Student: Which surface does this nanobody cover on its target, a bacterial reactive intermediate/imine deaminase?

Target: MEKTVIKTNKAPVPVARYSQGIKIGNMLYTQGTIALDPQTNKMVEGDIIVQTKRVFESLTAILDSAGMKPEDVIKANVYVSDLKDFQEFNKLYNAYFPADPPPVRTTVQAKLPLNALVEVEVVAWKA

Starting nanobody: QVQLQESGGGLVQPGGSLRLSCAASGLISNKGWMSWYRQAPGKERELVATTFGETGSPQYADSVKGRFTISRDNAKNTVSLQMNSLKPEDTAVYYCNLDYMSGGEYTDYWGQGTQVTVSS

Structure prediction before any mutation:
């Protein structure tokens, strides 16, 4: 079973030794994504709403490059820099993942790279 | 390079309804965020309603939940906000916002705003 590297200029280019996504069989594993502008690779200025929108746009680009959609996501790992932002984050998260069943999820508070407010990684599966 | 134009604002009595519309001059991505924000005088701009793409489920600010409905008409390339049971505290300039990736570039489009005034 061969690994396929998922690569797109519509998501932030890796700044270290990692892939944006790895697809093996019907499974896709994405990078942890923070709100970087894919052209400049710099953090988008803004609050939790702005950064969360950017994160999901980048994840969508990675999913799209793998022939997948948000409805194919089965797991989301969420990292927020301050849990005070969780409820606002969650409104965007719920808008992004409306299908039943929703992905399994873990959410934790953590210090994030480049002082990001939020980071998300997903696992997707498509038959 | 998308231009947004809001319409449908105006003066309305408490308890009334308005329907705001946001027309886009170019093709709207179905893989981005469509939102309505509002800003009352002396206050920060706040998110009112948002949805993602064609498959997303709308989410609303607590202050408008159950009264406002965001919708999308893909054939007309428009996003709308139905506002029912309006209250004086809903008085604000309402902005349409599209936020998506275009040509490998993060793009954040805003309309000019439309005034909504809820007053006797």
């Amino acid at each position: 079973m061969e690994k396929t590297v998922i690569k797109t200029n519509k998501a932030p280019v890796p700044v270290a030794r990692y892939s944006q996504g790895i697809k093996i069989g019907n499974m896709l594993y994405t990078q942890g994504t923070i709100a970087l502008d894919p052209q400049t690779n710099k953090m988008v200025e803004g609050d939790i709403i702005v950064q969360t929108k950017r994160v999901f746009e980048s994840l969508t680009a990675i999913l799209d490059s793998a022939g997948m959609k948000p409805e194919d996501v089965i797991k989301a790992n969420v990292y927020v820099s301050d849990l005070k932002d969780f409820q606002e984050f969650n409104k965007l998260y719920n808008a992004y993942f409306p299908a039943d069943p929703p992905p399994v999820r873990t959410t934790v508070q953590a210090k994030l790279p480049l002082n990001a407010l939020v980071e998300v990684e997903v696992v997707a599966w498509k038959a | 390079q998308v231009q947004l134009q809001e319409s449908g604002g105006g003066l309305v009595q408490p308890g009334g309804s308005l329907r705001l519309s946001c027309a886009a001059s170019g093709l709207i991505s179905n893989k981005g965020w469509m939102s309505w924000y509002r800003q009352a005088p002396g206050k920060e701009r706040e998110l009112v309603a948002t949805t993602f793409g064609e498959t997303g489920s709308p989410q609303y600010a607590d202050s408008v939940k159950g009264r406002f409905t965001i919708s999308r008409d893909n054939a007309k390339n428009t996003v709308s906000l139905q506002m029912n049971s309006l209250k004086p505290e809903d008085t604000a300039v309402y902005y349409c916002n599209l936020d998506y990736m275009s040509g490998g570039e993060y793009t954040d489009y805003w309309g000019q705003g439309t005034q909504v005034t809820v007053s006797s």

Tutor: Mostly a helical face. The binder's Trp33 lies among the target's Lys53, Phe56, Glu57, Leu92, Ala95 and Tyr96, while its Ser35, Tyr37 and Asn97 hydrogen-bond to Lys53. CDR3 reaches toward the target loops around Lys10 and Gln39. Numbering runs sequentially along each chain, not by an antibody scheme. Every structure and binding change here is a computed prediction, not an observation.

Student: Is G104T, in CDR3, worth synthesizing for tighter binding?

Tutor: Likely so, as predicted binding improves. Gly104 only brushes the target's loops, whereas threonine hydrogen-bonds to the target's Gln39 through both backbone and side chain. That probably anchors a loose stretch of CDR3. This variant becomes the current lead.

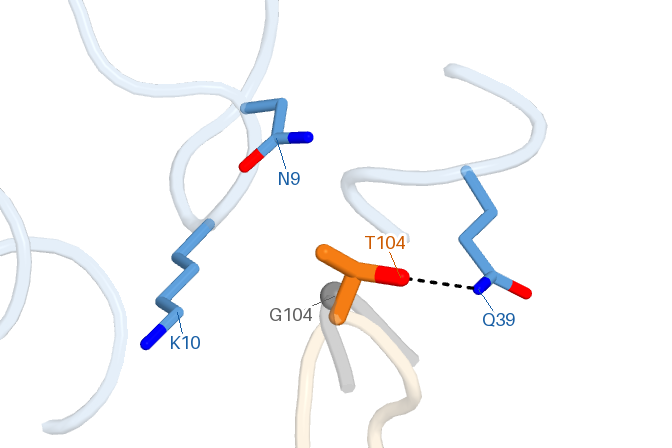
G104T near the target's Asn9, Lys10 and Gln39, with the old side chain gray, the new one orange and target residues blue. These views use one predicted model apiece and draw its polar contacts as dashes; the text follows the consensus of the predictions, so the two can differ.

Student: Would M101Q be preferred over the current lead?

Tutor: No, they are predicted to bind about equally. In CDR3, Met101 rests against the target's Pro38; glutamine instead lies against Lys10 and hydrogen-bonds to its backbone. It looks like an even trade, and the lead stays.

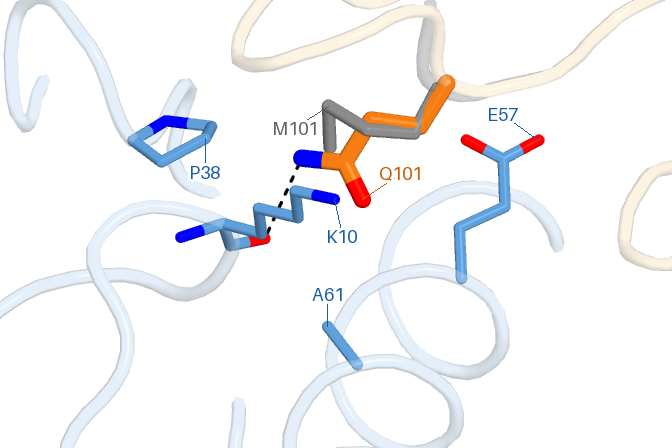
M101Q with the target's Lys10, Pro38, Glu57 and Ala61.

Student: Does K31A/G56E/Y100K impair binding?

Tutor: Yes, predicted binding is badly impaired, and no reliable pose emerges. In the lead, CDR1's Lys31 forms a salt bridge with the target's Asp64, which alanine cannot do. Gly56 in CDR2 grazes the target's Ala95 and Pro98, and Tyr100 in CDR3 grazes Glu57. Losing the bridge may contribute, but the mutations cannot be judged separately.

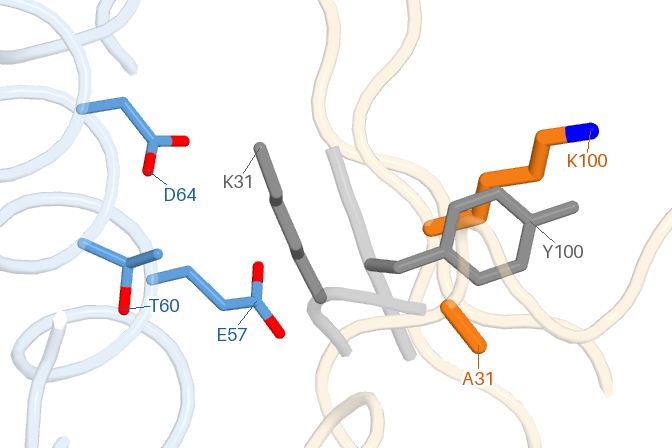
K31A and Y100K laid onto the earlier design's pose, with the target's Glu57, Thr60 and Asp64.

Student: Would you expect E105S to destabilise the complex?

Tutor: No, its predicted stability stays about the same. Glu105 in CDR3 hardly reaches the target's Gln39, and serine hydrogen-bonds to it. An exposed bond may gain little over bonding to water. The lead is unchanged.

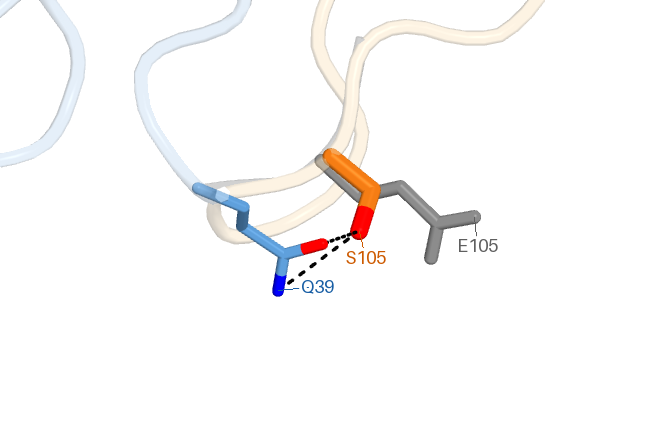
E105S beside the target's Gln39.

Student: Is T55I bad news for binding?

Tutor: Yes, predicted binding suffers. Thr55 in CDR2 skims the target's Pro98, while isoleucine finds no lasting contact. The binder's nearby Ser57 also loses its backbone hydrogen bond to the target's Ala95, suggesting that the mutation disturbs how this loop sits.

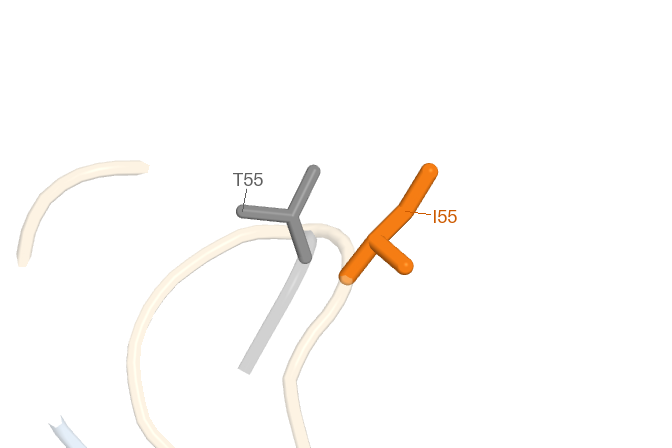
T55I, with no target residue close enough to draw.

Student: Is complex formation favoured or disfavoured by D99E?

Tutor: Disfavoured, in the model. Asp99 in CDR3 sits against the target's Lys53, near the like-charged Glu57. The longer glutamate gains a salt bridge to Lys53, but the binder's Lys31 comes off the target's Thr60, and Met101 comes off Pro38. The bridge may come at the expense of the surrounding fit.

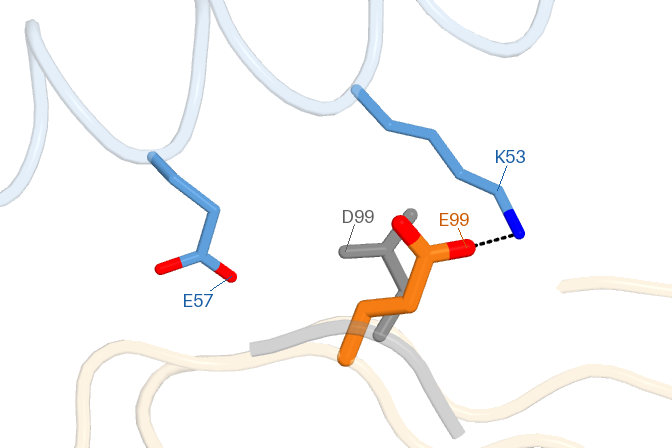
D99E with the target's Lys53 and Glu57.

Student: Is T55I/G103Y/T104Q worth making?

Tutor: No, it is predicted to bind worse. Ile55 again has no steady partner, and position 103 goes from grazing the target's Lys10 to grazing Gln39. Gln104 keeps the backbone bond to Gln39, but its side chain bonds to Asn9 instead. The binder's Lys31 also loses packing against Asp64. T55I is unfavourable alone, so the CDR3 mutations need not be to blame.

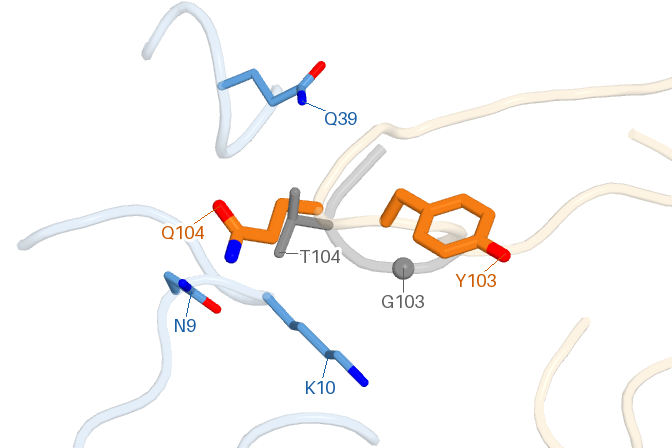
T104Q and G103Y with the target's Asn9, Lys10 and Gln39.

Student: Would Y100Q be preferred for engaging the target?

Tutor: Yes, it is predicted to bind better, and it becomes the current lead. Tyrosine and glutamine both merely graze the target's Glu57, while the binder's Tyr106 shifts its packing from Glu57 to Val44. A smaller side chain may let CDR3 settle differently, but the contacts offer no clear explanation.

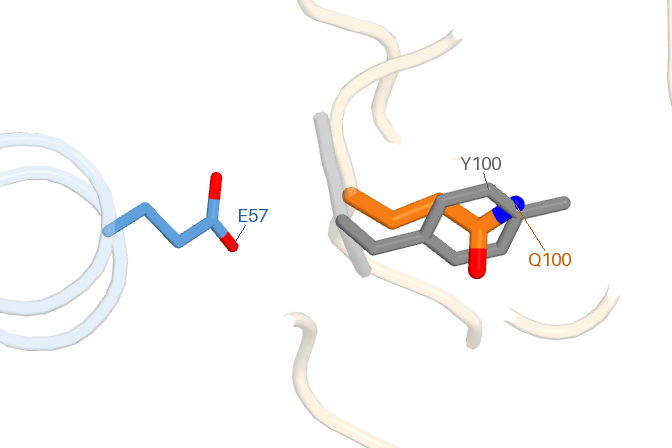
Y100Q beside the target's Glu57.

Student: Does E105S impair binding on this new background?

Tutor: No, predicted binding is left intact, and the lead stays. Serine replaces glutamate's packing on the target's Gln39 with a hydrogen bond. Elsewhere, the binder's Asp99 gains a salt bridge to Arg54, and Tyr106 reaches Lys10 and Pro38. Against that, its Lys31, Met101 and Thr104 lose packing on Asp64, Pro38 and Asn9 respectively. The changes seem to cancel.

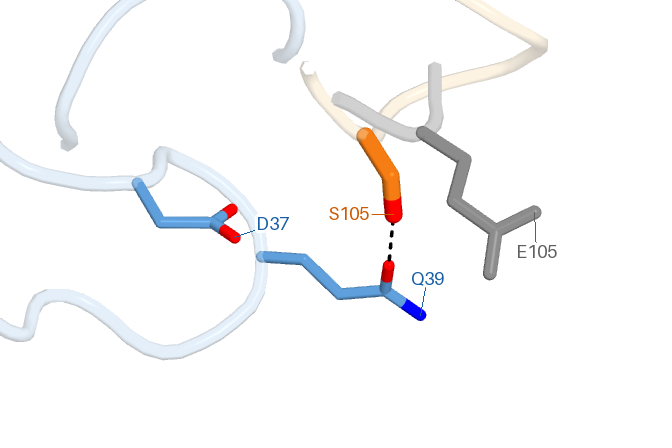
E105S with the target's Asp37 and Gln39.

Student: Would you expect T50S/S57A/M101Y to destabilise the complex?

Tutor: Yes, the predicted loss is severe, and the model cannot place the variant with confidence. In the lead's CDR2, Thr50 lightly touches the target's Lys53 and Leu92, and Ser57 meets Ala95 and Pro98. Met101 lies against the target's Lys10 and Pro38. Trimming CDR2 or crowding those loops with a ring could each be responsible.

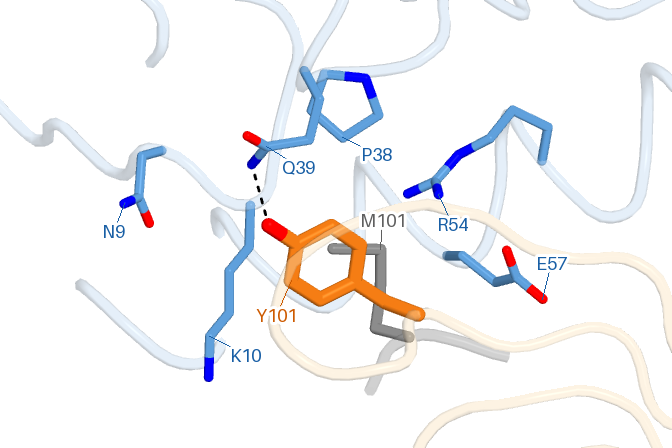
M101Y with the target's Asn9, Lys10, Pro38, Gln39, Arg54 and Glu57.

Student: Is D99N bad news?

Tutor: Yes, binding is expected to suffer. Asparagine removes the like charge near the target's Glu57 and hydrogen-bonds to Lys53, and the binder's Tyr106 regains contact with Glu57. Yet aspartate does better than both this and glutamate. I infer that its short reach and negative charge together suit the spot beside Lys53.

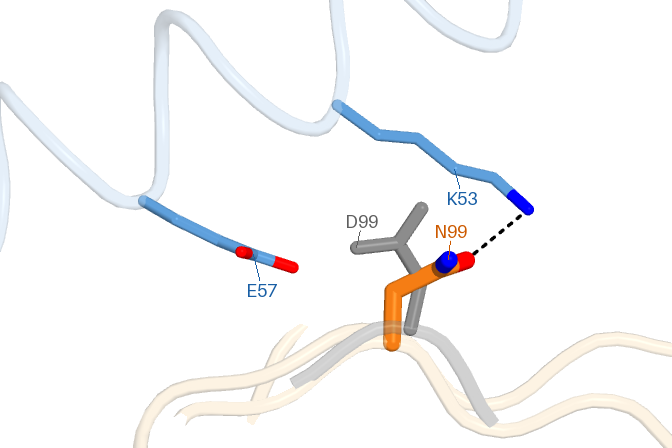
D99N with the target's Lys53 and Glu57.

Student: Does K31M favour or disfavour complex formation?

Tutor: It is predicted to disfavour it. Methionine still lies against the target's Thr60 and Asp64, but cannot form lysine's salt bridge. CDR3 also rearranges, with Tyr106 leaving the target's Val44 for Lys10, Pro38 and Glu57, and Met101 and Thr104 losing packing. The charge at position 31 appears to matter beyond the space it fills.

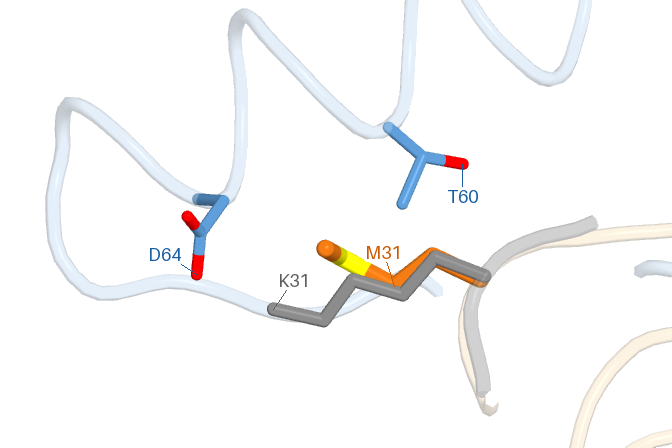
K31M with the target's Thr60 and Asp64.

Student: Is S35D/F52Y/Y106Q worth synthesizing?

Tutor: No, its computed binding is weaker than the lead's. In CDR1, Asp35 turns a hydrogen bond with the target's Lys53 into a salt bridge. In CDR2, Tyr52 stays against Tyr96 and hydrogen-bonds to Thr60. Gln106 bonds to Arg54 but gives up the ring's contacts with Asp37 and Val44, and the binder's Trp33 slips off Ala95. The polar gains may not repay the lost packing, though no mutation is isolated.

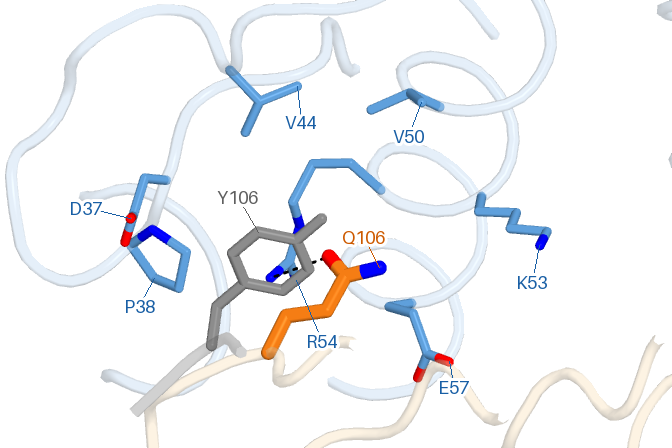
Y106Q with the target's Asp37, Pro38, Val44, Val50, Lys53, Arg54 and Glu57.

Student: Would F52Y/D99Y/G103D be preferred over the current lead?

Tutor: No, the lead is predicted to bind far better. Tyr52 again bonds to the target's Thr60, Tyr99 spreads over Lys53, Arg54 and Glu57, and Asp103 finds no steady partner. The binder's Met101, Thr104 and Tyr106 lose their hold on Pro38, Asn9 and Val44. Given the other results at position 99, losing aspartate is a plausible cause, but it may not act alone.

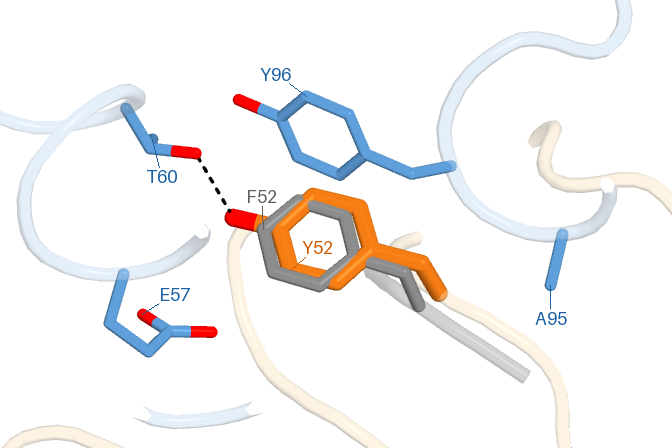
F52Y with the target's Glu57, Thr60, Ala95 and Tyr96.

Student: Does M101Q/S102V/E105S impair binding?

Tutor: No, it improves predicted binding and becomes the current lead. Where methionine rested on the target's Lys10 and Pro38, Gln101 hydrogen-bonds to Arg54 and the Lys10 backbone, linking a helix and a loop. Position 102 has no steady contact before or after, and Ser105 only brushes Gln39, which glutamate packed against. That link is an appealing explanation, but M101Q alone was neutral on an earlier lead, as was E105S both times, and S102V is untested alone. The credit belongs to the combination.

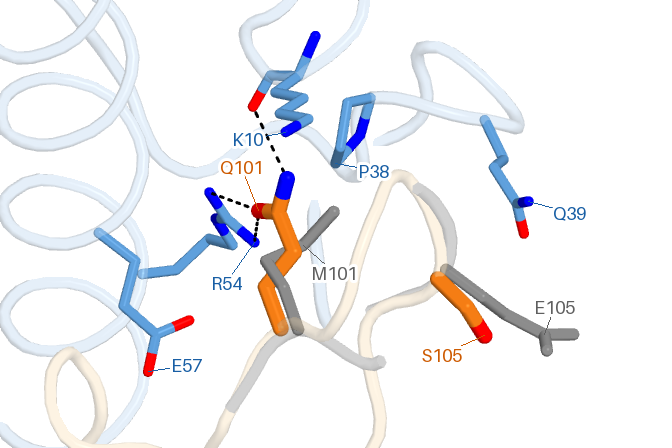
M101Q and E105S with the target's Lys10, Pro38, Gln39, Arg54 and Glu57.

Student: Would you expect W33I/Q59H/Y106W to destabilise the complex?

Tutor: Yes, greatly, with no dependable pose predicted. In the lead, CDR1's Trp33 fills the central patch and hydrogen-bonds to the backbone of the target's Lys53. Isoleucine is smaller and lacks that donor. The variant also replaces CDR2's Gln59, against the target's Lys91, Asn94 and Ala95, and Tyr106, against Asp37, Val44 and Arg54. Losing Trp33 is my main suspect, though only by inference.

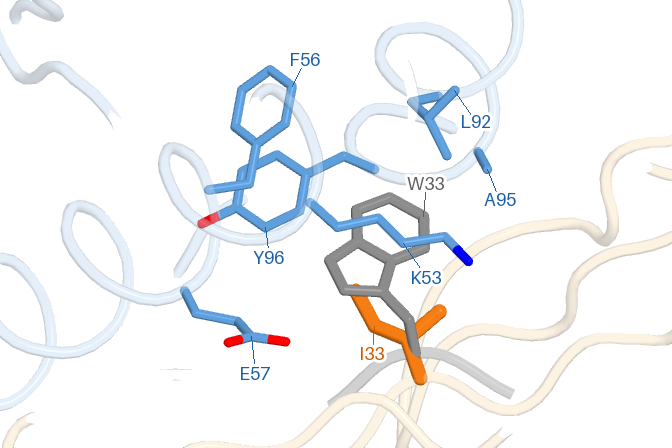
W33I laid onto the earlier design's pose, with the target's Lys53, Phe56, Glu57, Leu92, Ala95 and Tyr96.

Student: And is E54S bad news for binding?

Tutor: Yes, predicted binding drops. Neither glutamate nor serine at this CDR2 position makes steady contact with the target, and the binder's Gln101 even gains packing on Lys10. The contacts do not account for the loss.

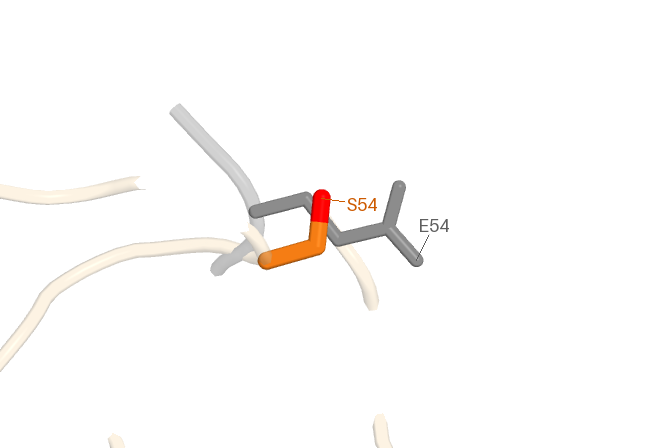
E54S, with no target residue close enough to draw.

Student: Which design comes out best overall?

Tutor: The one carrying Y100Q/M101Q/S102V/G104T/E105S, all in CDR3. It is predicted to bind far better than the start, with a confidently modelled interface.

Final nanobody: QVQLQESGGGLVQPGGSLRLSCAASGLISNKGWMSWYRQAPGKERELVATTFGETGSPQYADSVKGRFTISRDNAKNTVSLQMNSLKPEDTAVYYCNLDQQVGTSYTDYWGQGTQVTVSS

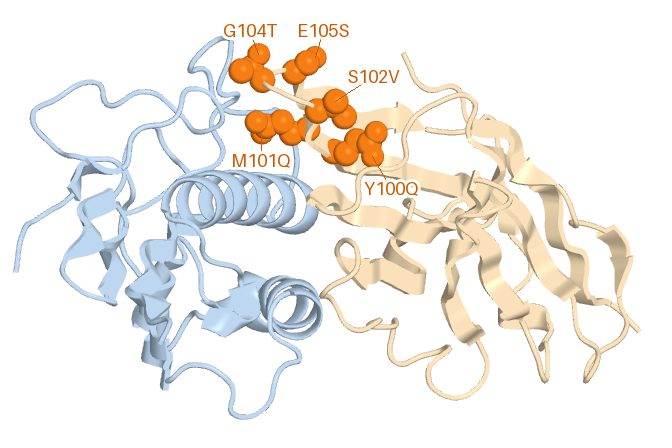
The final complex, with the target pale blue, the binder pale orange and the side chains that differ from the start as orange spheres.

Student: So what does this target want from a binder?

Tutor: The predictions favour keeping the core on the helices: a large aromatic at the binder's Trp33, with Ser35, Tyr37 and Asn97 bonding to the target's Lys53. Around it, the binder's Leu47 covers Ile49, Phe52 covers Thr60 and Tyr96, and Ser57 and Gln59 hold the region near Ala95, though none of these is tested alone. Single mutations support a positive Lys31 opposite the target's Asp64 and a short, acidic Asp99 beside its Lys53.

In CDR3, the predictions favour threonine at 104 bonding to the target's Gln39, glutamine over tyrosine at 100 and, together with Val102 and Ser105, glutamine at 101 reaching Lys10 and Arg54. The best design also keeps Tyr106 against the target's Asp37, Val44 and Arg54.

They argue against neutralising position 31, lengthening or neutralising 99, and putting serine at 54 or isoleucine at 55, even though those last positions contact the target little or not at all. A new hydrogen bond or salt bridge is no guarantee of better predicted binding, especially when the surrounding packing is lost.